Fitting a minibinder to the basic surface of an S4 domain

A protein surface that mixes lysine and arginine with exposed strand backbone is an awkward thing to cover. Its polar groups are comfortable in water, and a binder has to replace the hydrogen bonds it takes away. That is the problem posed by this site on an RNA-binding S4 domain-containing protein from a Bacillota bacterium. Every structure and binding outcome here is computed, and none is measured.

The target sequence is: MIGEDASGHGAGGRDDPRALRRGKAVKGTVASLRLDAVASLGFGTSRTAMAEEIRRGRVKVNGVQRLDPSFAVRPSDVMSLEGRGSVRLVEVGGETRKGRTVVSLEREVRDDL

The starting minibinder, 66 residues long, is: MMTNKEIVYEILETLGEFRDAVDEGIPASAFPDVEPYLLELLKKLPPEDAEEQYEQIEYQGYRFAQ

Here is the predicted structure of the unmutated complex.
């Protein structure tokens, strides 16, 4: 009797995988510097889900609500998602071999607020 | 011969292209070579660099099959 999943693959079992070490940069590539693309990378969501959050008014850039998922973000912009905190676009790097833009983000998690 | 920086850029490009394609509605199963390629690239990095890239890849939402 019983279907218990012994998911004993836990590392230390103490960490939320989304709670990276404070100050850790996230580096990835995007096809363009759209808000939905860059924020989805920073928050670890799909771009489609992020676009919906933006259209619902749950995303701010530098404290200003943005409703257009295609809003062009720039270096130093801070993107906030209601209930999830903020990410900052720390650096817009060069292009990869196929022309994607390398971006570096930093998750800005303050203990409160 | 690729430098470590070139290997990292190739990983980031491969993952970015995969994420974009899946987000556009192409099933992940259409890309059976992405994971073997990412693992091959990771093996070419020094251990500390490879570990950092594993963490980045998983943070971005990619789950290795095993």
């Amino acid at each position: 009797m019983i279907g218990e999943d012994a998911s004993g693959h836990g590392a230390g079992g103490r960490d939320d995988p989304r709670a990276l070490r404070r100050g850790k940069a996230v580096k990835g590539t995007v096809a363009s510097l759209r808000l939905d693309a860059v924020a989805s990378l920073g928050f670890g969501t799909s771009r489609t889900a992020m676009a919906e959050e933006i259209r619902r008014g749950r995303v701010k850039v530098n404290g200003v609500q943005r409703l257009d998922p295609s809003f062009a973000v720039r270096p130093s912009d801070v993107m906030s998602l209601e209930g999830r905190g903020s990410v900052r676009l720390v650096e817009v790097g060069g292009e990869t071999r196929k022309g994607r833009t390398v971006v570096s983000l930093e998750r800005e998690v303050r203990d409160d607020l | 011969m690729m430098t470590n920086k070139e290997i990292v850029y190739e990983i980031l490009e491969t993952l970015g292209e995969f994420r974009d394609a899946v987000d556009e509605g192409i099933p992940a199963s259409a890309f059976p070579d992405v994971e073997p390629y990412l693992l091959e690239l990771l093996k070419k990095l020094p251990p500390e660099d490879a570990e950092e890239q594993y963490e980045q890849i998983e943070y971005q939402g990619y789950r290795f099959a095993q």

The binder meets the target with its first and third helices. Each step changes the best design so far, called the reference, and is judged against it.

Step 1 changes glutamine 60 to glutamate in the third helix. The glutamine hydrogen-bonds to the backbone of target Lys27 and rests against Leu41. Predicted binding is about steady, and the reference stays. Glutamate keeps only the Leu41 contact, suggesting that the hydrogen bond is dispensable.

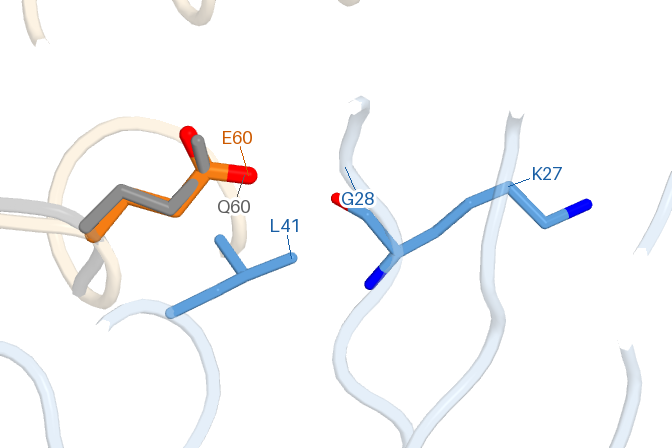
Glutamine 60 (gray) to glutamate (orange), with target Lys27 and Leu41 in blue. Throughout, dashed lines are the polar contacts of just the one model drawn; the text counts only contacts that most of the models share.

Step 2 changes glycine 16 to lysine in the first helix, where the glycine backbone hydrogen-bonds to target Arg100. This reduces predicted binding. No reliable bound arrangement emerges, perhaps because a long, positive side chain is crowded beside the arginine.

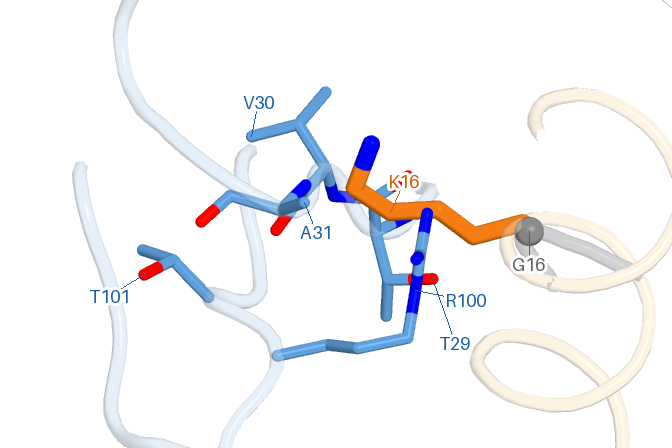
Glycine 16 to lysine, overlaid on the earlier pose near target Thr29 and Arg100.

Step 3 changes glutamine 60 to isoleucine, again beside target Lys27 and Leu41. The predicted effect is roughly neutral. Isoleucine touches Leu41 without the backbone bond, as glutamate does, and is not kept.

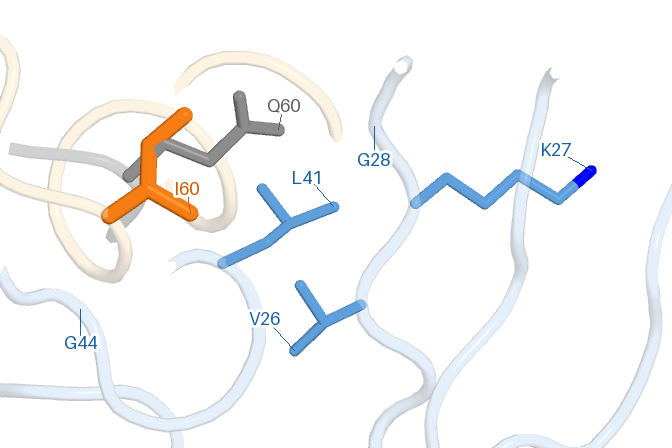
Glutamine 60 to isoleucine, near target Lys27 and Leu41.

Step 4 changes aspartate 20 to asparagine, at a first-helix salt bridge with target Arg100. Predicted binding is far lower, with no dependable pose. The two side chains have similar shapes, so the negative charge is probably what matters.

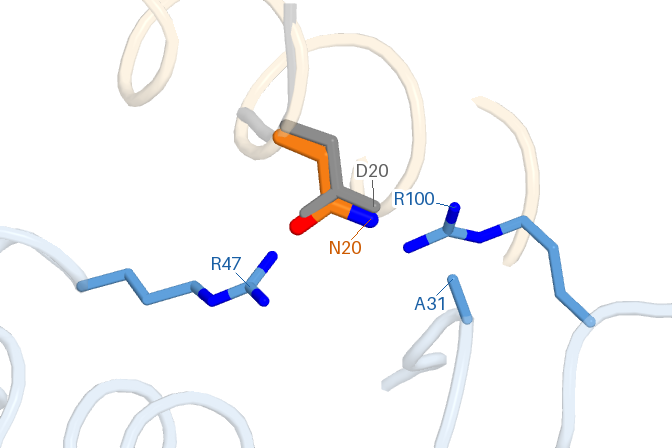
Aspartate 20 to asparagine, overlaid on the earlier pose near target Arg47 and Arg100.

Step 5 changes leucine 12 to phenylalanine, glutamate 52 to leucine and tyrosine 59 to isoleucine. Leu12 touches target Lys27 and Thr29, Glu52 has no steady partner, and Tyr59 meets target Val26 and Gly42. Together they sharply reduce predicted binding. The pose is uncertain, and no single change can be blamed.

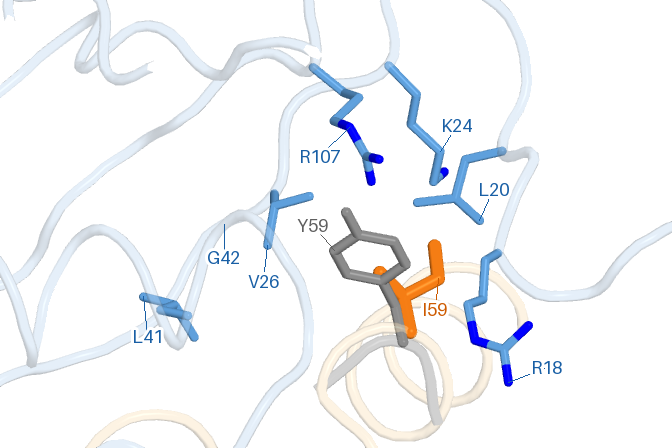
Tyrosine 59 to isoleucine, overlaid on the earlier pose near target Val26 and Gly42.

Step 6 changes glutamine 60 to asparagine, shortening the side chain that meets target Lys27 and Leu41. The predicted effect is an improvement, and this becomes the reference. Asn60 only grazes those residues, while binder Tyr9 gains a hydrogen bond to the target's Gly94 backbone and packing against Gly94 and Thr96. The shorter residue may let the first helix settle better.

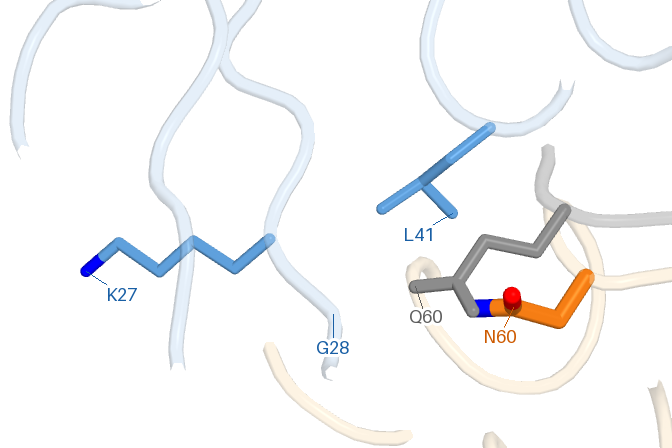
Glutamine 60 to asparagine, near target Lys27 and Leu41.

Step 7 changes glutamate 10 to tyrosine, leucine 12 to glutamate and asparagine 60 to methionine. Glu10 pairs with target Arg97, Leu12 covers target Lys27 and Gly28, and Asn60 makes only light contact. Predicted binding is much lower, without a clear pose. Losing a salt bridge or burying a charge could each contribute.

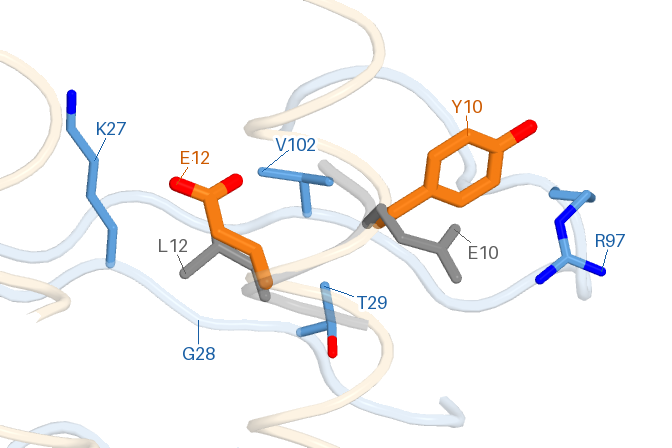
Leucine 12 to glutamate and glutamate 10 to tyrosine, overlaid on the earlier pose near target Lys27 and Arg97.

Step 8 changes glycine 16 to serine, at the backbone bond to target Arg100. This greatly reduces predicted binding. Serine hydrogen-bonds to target Thr29, but the Arg100 bond disappears, as do backbone-mediated bonds from binder Leu12, Glu13 and Asp23. Even a small side chain seems to disturb the close fit here.

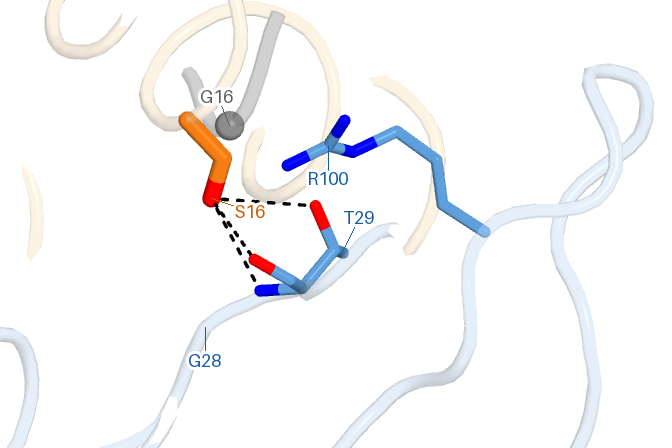
Glycine 16 to serine, near target Thr29 and Arg100.

Step 9 changes leucine 12 to methionine, over target Lys27 and Gly28. The predicted effect is a large reduction. Methionine keeps the old contacts and also reaches target Val102, while binder Tyr9 loses its hold on target Gly94 and Thr96. The longer side chain may displace the tyrosine.

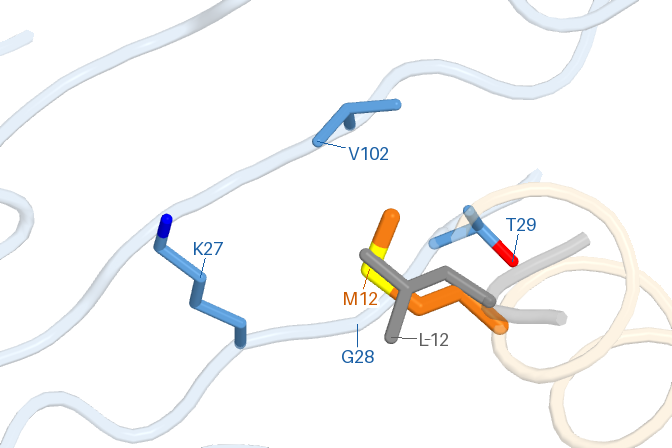
Leucine 12 to methionine, near target Lys27, Gly28 and Val102.

Step 10 changes glutamate 13 to arginine. The glutamate hydrogen-bonds to target Thr96 and the Lys98 backbone. Predicted binding is far lower, and the binder finds no settled position. Arginine cannot accept those bonds and is probably repelled by this basic loop.

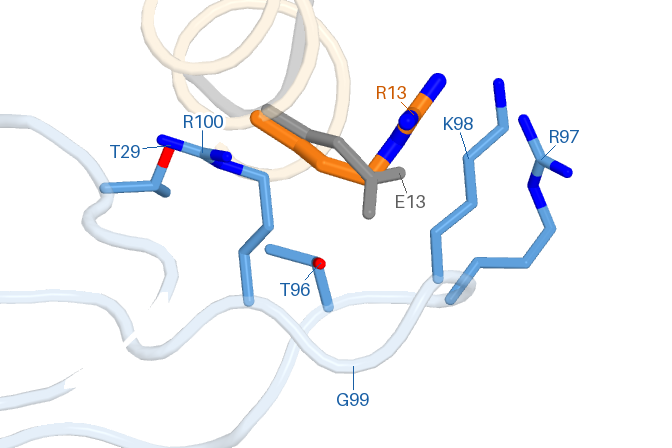
Glutamate 13 to arginine, overlaid on the earlier pose near target Thr96 and Lys98.

Step 11 changes methionine 1 to glycine, leucine 15 to valine and glutamate 58 to phenylalanine. None steadily touches the target. The trio boosts predicted binding and is carried forward. The new residues make no steady contact either, although binder Asp23 gains a salt bridge to target Arg47 and packing against Thr48. The benefit looks indirect and cannot be assigned to one change.

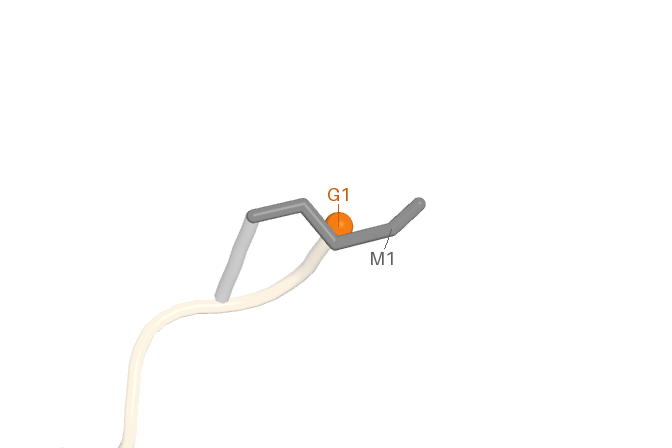
Methionine 1 to glycine, with no target residue close enough to draw.

Step 12 changes glutamates 13 and 17 to aspartate and asparagine 60 to methionine. Both glutamates engage target Lys98 and Arg100, and Asn60 now bonds to the target's Lys27 backbone. The predicted effect is a steep reduction, with no trustworthy pose. Charge is preserved, so shorter reach may be responsible, though the methionine could be too.

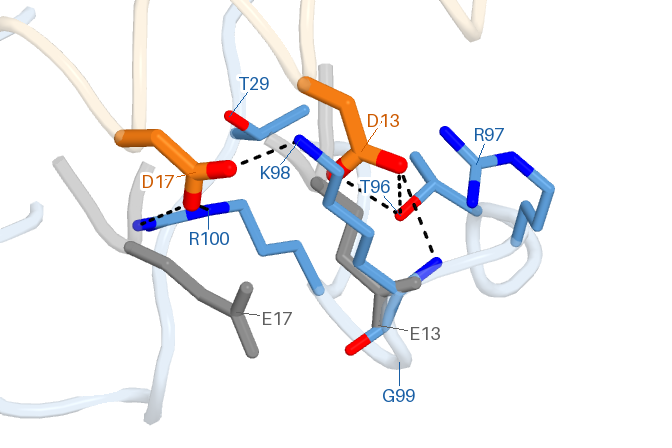
Glutamates 13 and 17 to aspartate, near target Thr96, Lys98 and Arg100.

Step 13 changes aspartate 33 to lysine, at a second-helix position without steady target contact. Predicted binding is about level, and the reference stays. Lysine finds no partner either, and binder Asp23 loses its salt bridge to target Arg47 at little apparent cost.

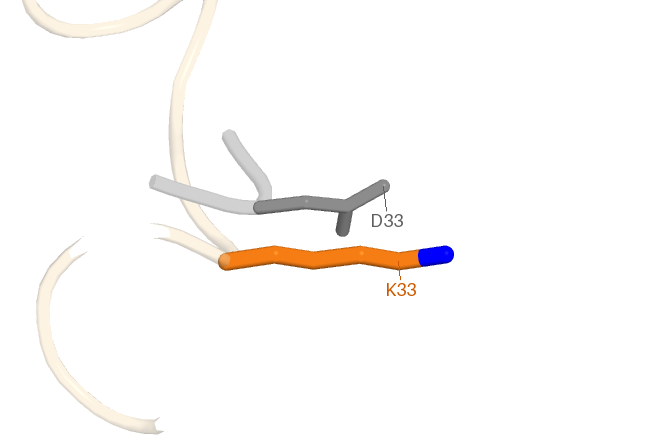
Aspartate 33 to lysine, with no target residue close enough to draw.

Step 14 changes glutamate 13 to tryptophan, aspartate 20 to tyrosine and tyrosine 59 to aspartate. Between them, the old acids hold target Thr96, Lys98 and Arg100, while Tyr59 lies against target Lys24 and Val26. The combination severely reduces predicted binding and leaves the pose unresolved. Swapping well-paired acids for bulky rings is a plausible cause, though not isolated here.

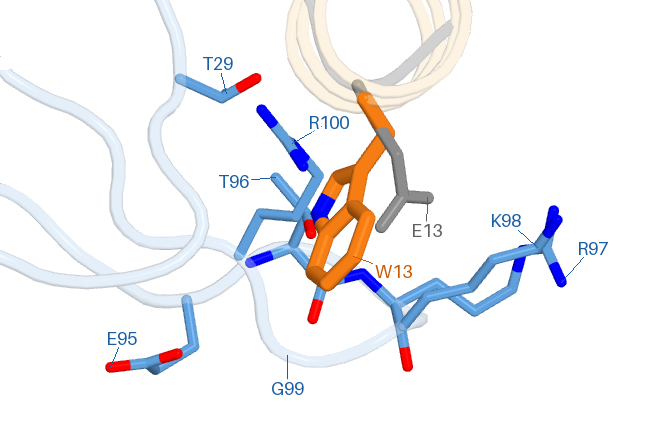
Glutamate 13 to tryptophan, overlaid on the earlier pose near target Thr96, Lys98 and Arg100.

Step 15 changes aspartate 23 to asparagine. The aspartate pairs with target Arg47 and hydrogen-bonds to Ser46 and Thr48. The predicted effect is a reduction. Asparagine merely leans on Ser46. Since the salt bridge seems expendable in step 13, the lost hydrogen bonds are the likelier cause.

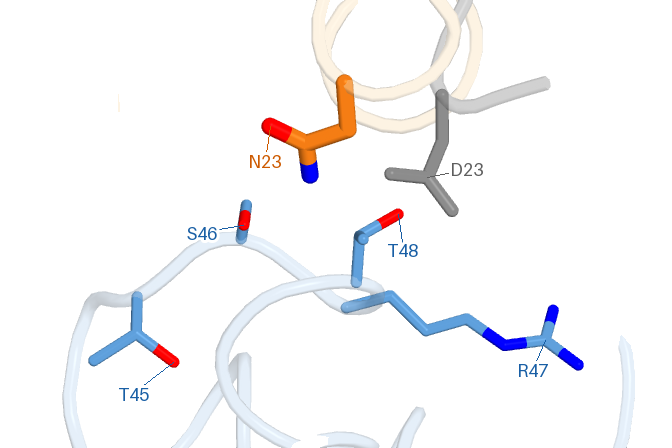
Aspartate 23 to asparagine, near target Ser46, Arg47 and Thr48.

Step 16 changes glutamine 53 to methionine, at a third-helix position with no steady target partner. Predicted binding is higher, and Met53 joins the reference. It makes no steady contact either, and binder Asp23 loses its salt bridge to target Arg47, so the contacts do not explain the gain.

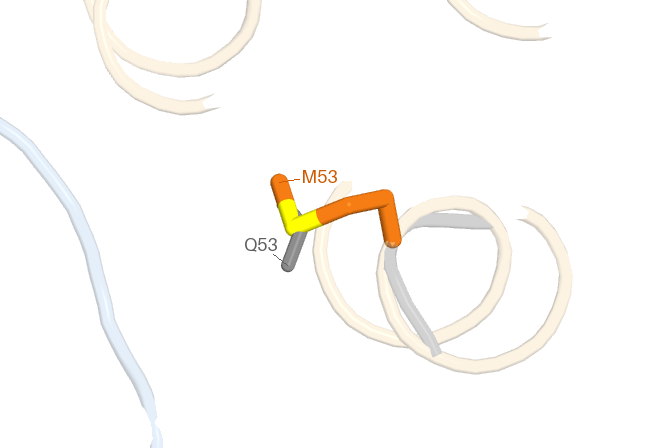
Glutamine 53 to methionine, with the old binder overlaid on the new pose and no target residue nearby.

Step 17 changes leucine 12 to glutamate, glutamate 55 to glutamine and glutamine 56 to methionine. Leu12 covers target Lys27 and Gly28, Glu55 now lacks a steady partner, and Gln56 bonds to the backbone of target Ala25 and Lys27. This strongly reduces predicted binding, with no convincing pose. A buried charge and lost hydrogen bonds are both possible reasons.

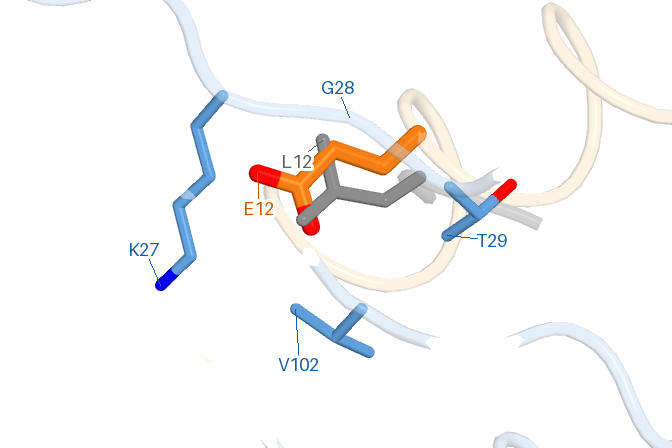
Leucine 12 to glutamate, near target Lys27, Gly28 and Thr29.

Step 18 changes tyrosine 59 to isoleucine alone, against target Lys24 and Val26. The predicted effect is about neutral, and tyrosine stays. Isoleucine covers the same residues, so the ring seems unnecessary. This hints that the other changes drive the loss in step 5, although the reference has since changed.

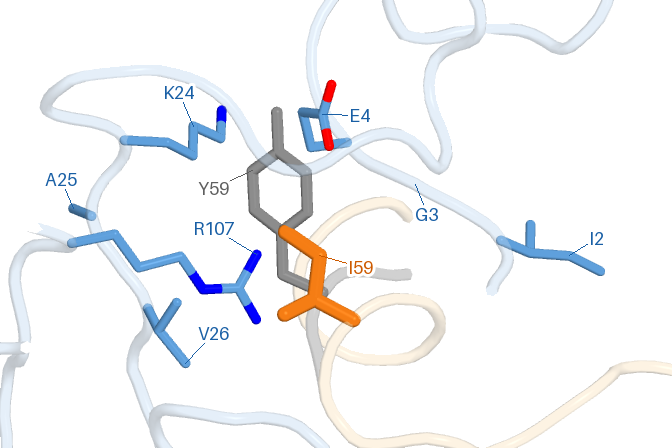
Tyrosine 59 to isoleucine, near target Lys24 and Val26.

Step 19 changes glutamate 24 to aspartate, at a first-helix position without steady contact. Predicted binding is essentially unchanged, and glutamate stays. Aspartate forms a salt bridge with target Arg47, but such a pair may barely repay the cost of shedding water.

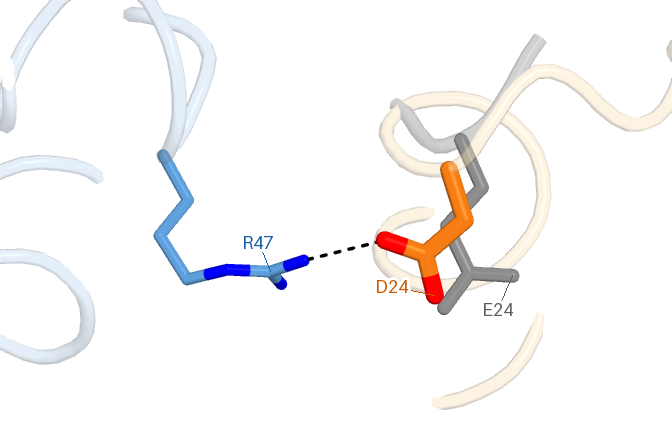
Glutamate 24 to aspartate, near target Arg47.

The best design is the reference from step 16, which is predicted to bind far better than the start and has a confidently modelled interface. It carries Gly1, Val15, Met53, Phe58 and Asn60.

Its sequence is: GMTNKEIVYEILETVGEFRDAVDEGIPASAFPDVEPYLLELLKKLPPEDAEEMYEQIFYNGYRFAQ

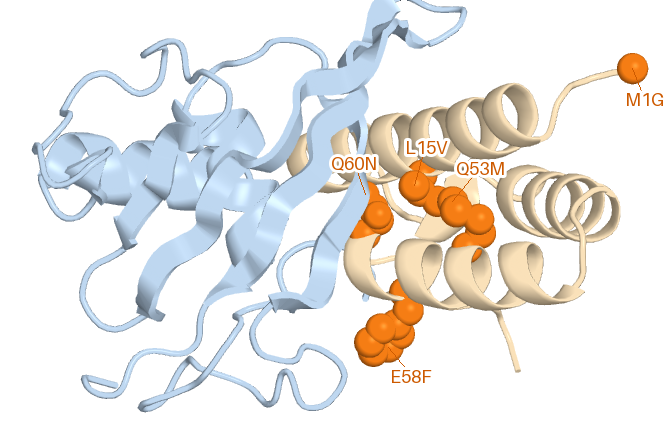
The final complex, with the target pale blue, the binder pale orange and the changed side chains as orange spheres.

For this target, the predictions favor an acidic first helix with precisely placed carboxylates. Binder Glu13 engages target Thr96 and Lys98, Asp20 pairs with target Arg100, and Asp23 hydrogen-bonds around target Ser46. Binder Glu10 and Glu17 add salt bridges, though neither is tested alone. Close fit appears to matter alongside charge, favoring glycine at 16, leucine at 12 and room for Tyr9 against the target strand.

On the third helix, the favored design has Gln56 bonding to target backbone, a residue with nonpolar bulk at 59 and a short asparagine at 60. Positions outside the interface are also worth exploring. The predictions argue against neutralizing or reversing the key acids, adding a side chain at 16, or assuming that an extra contact is an improvement.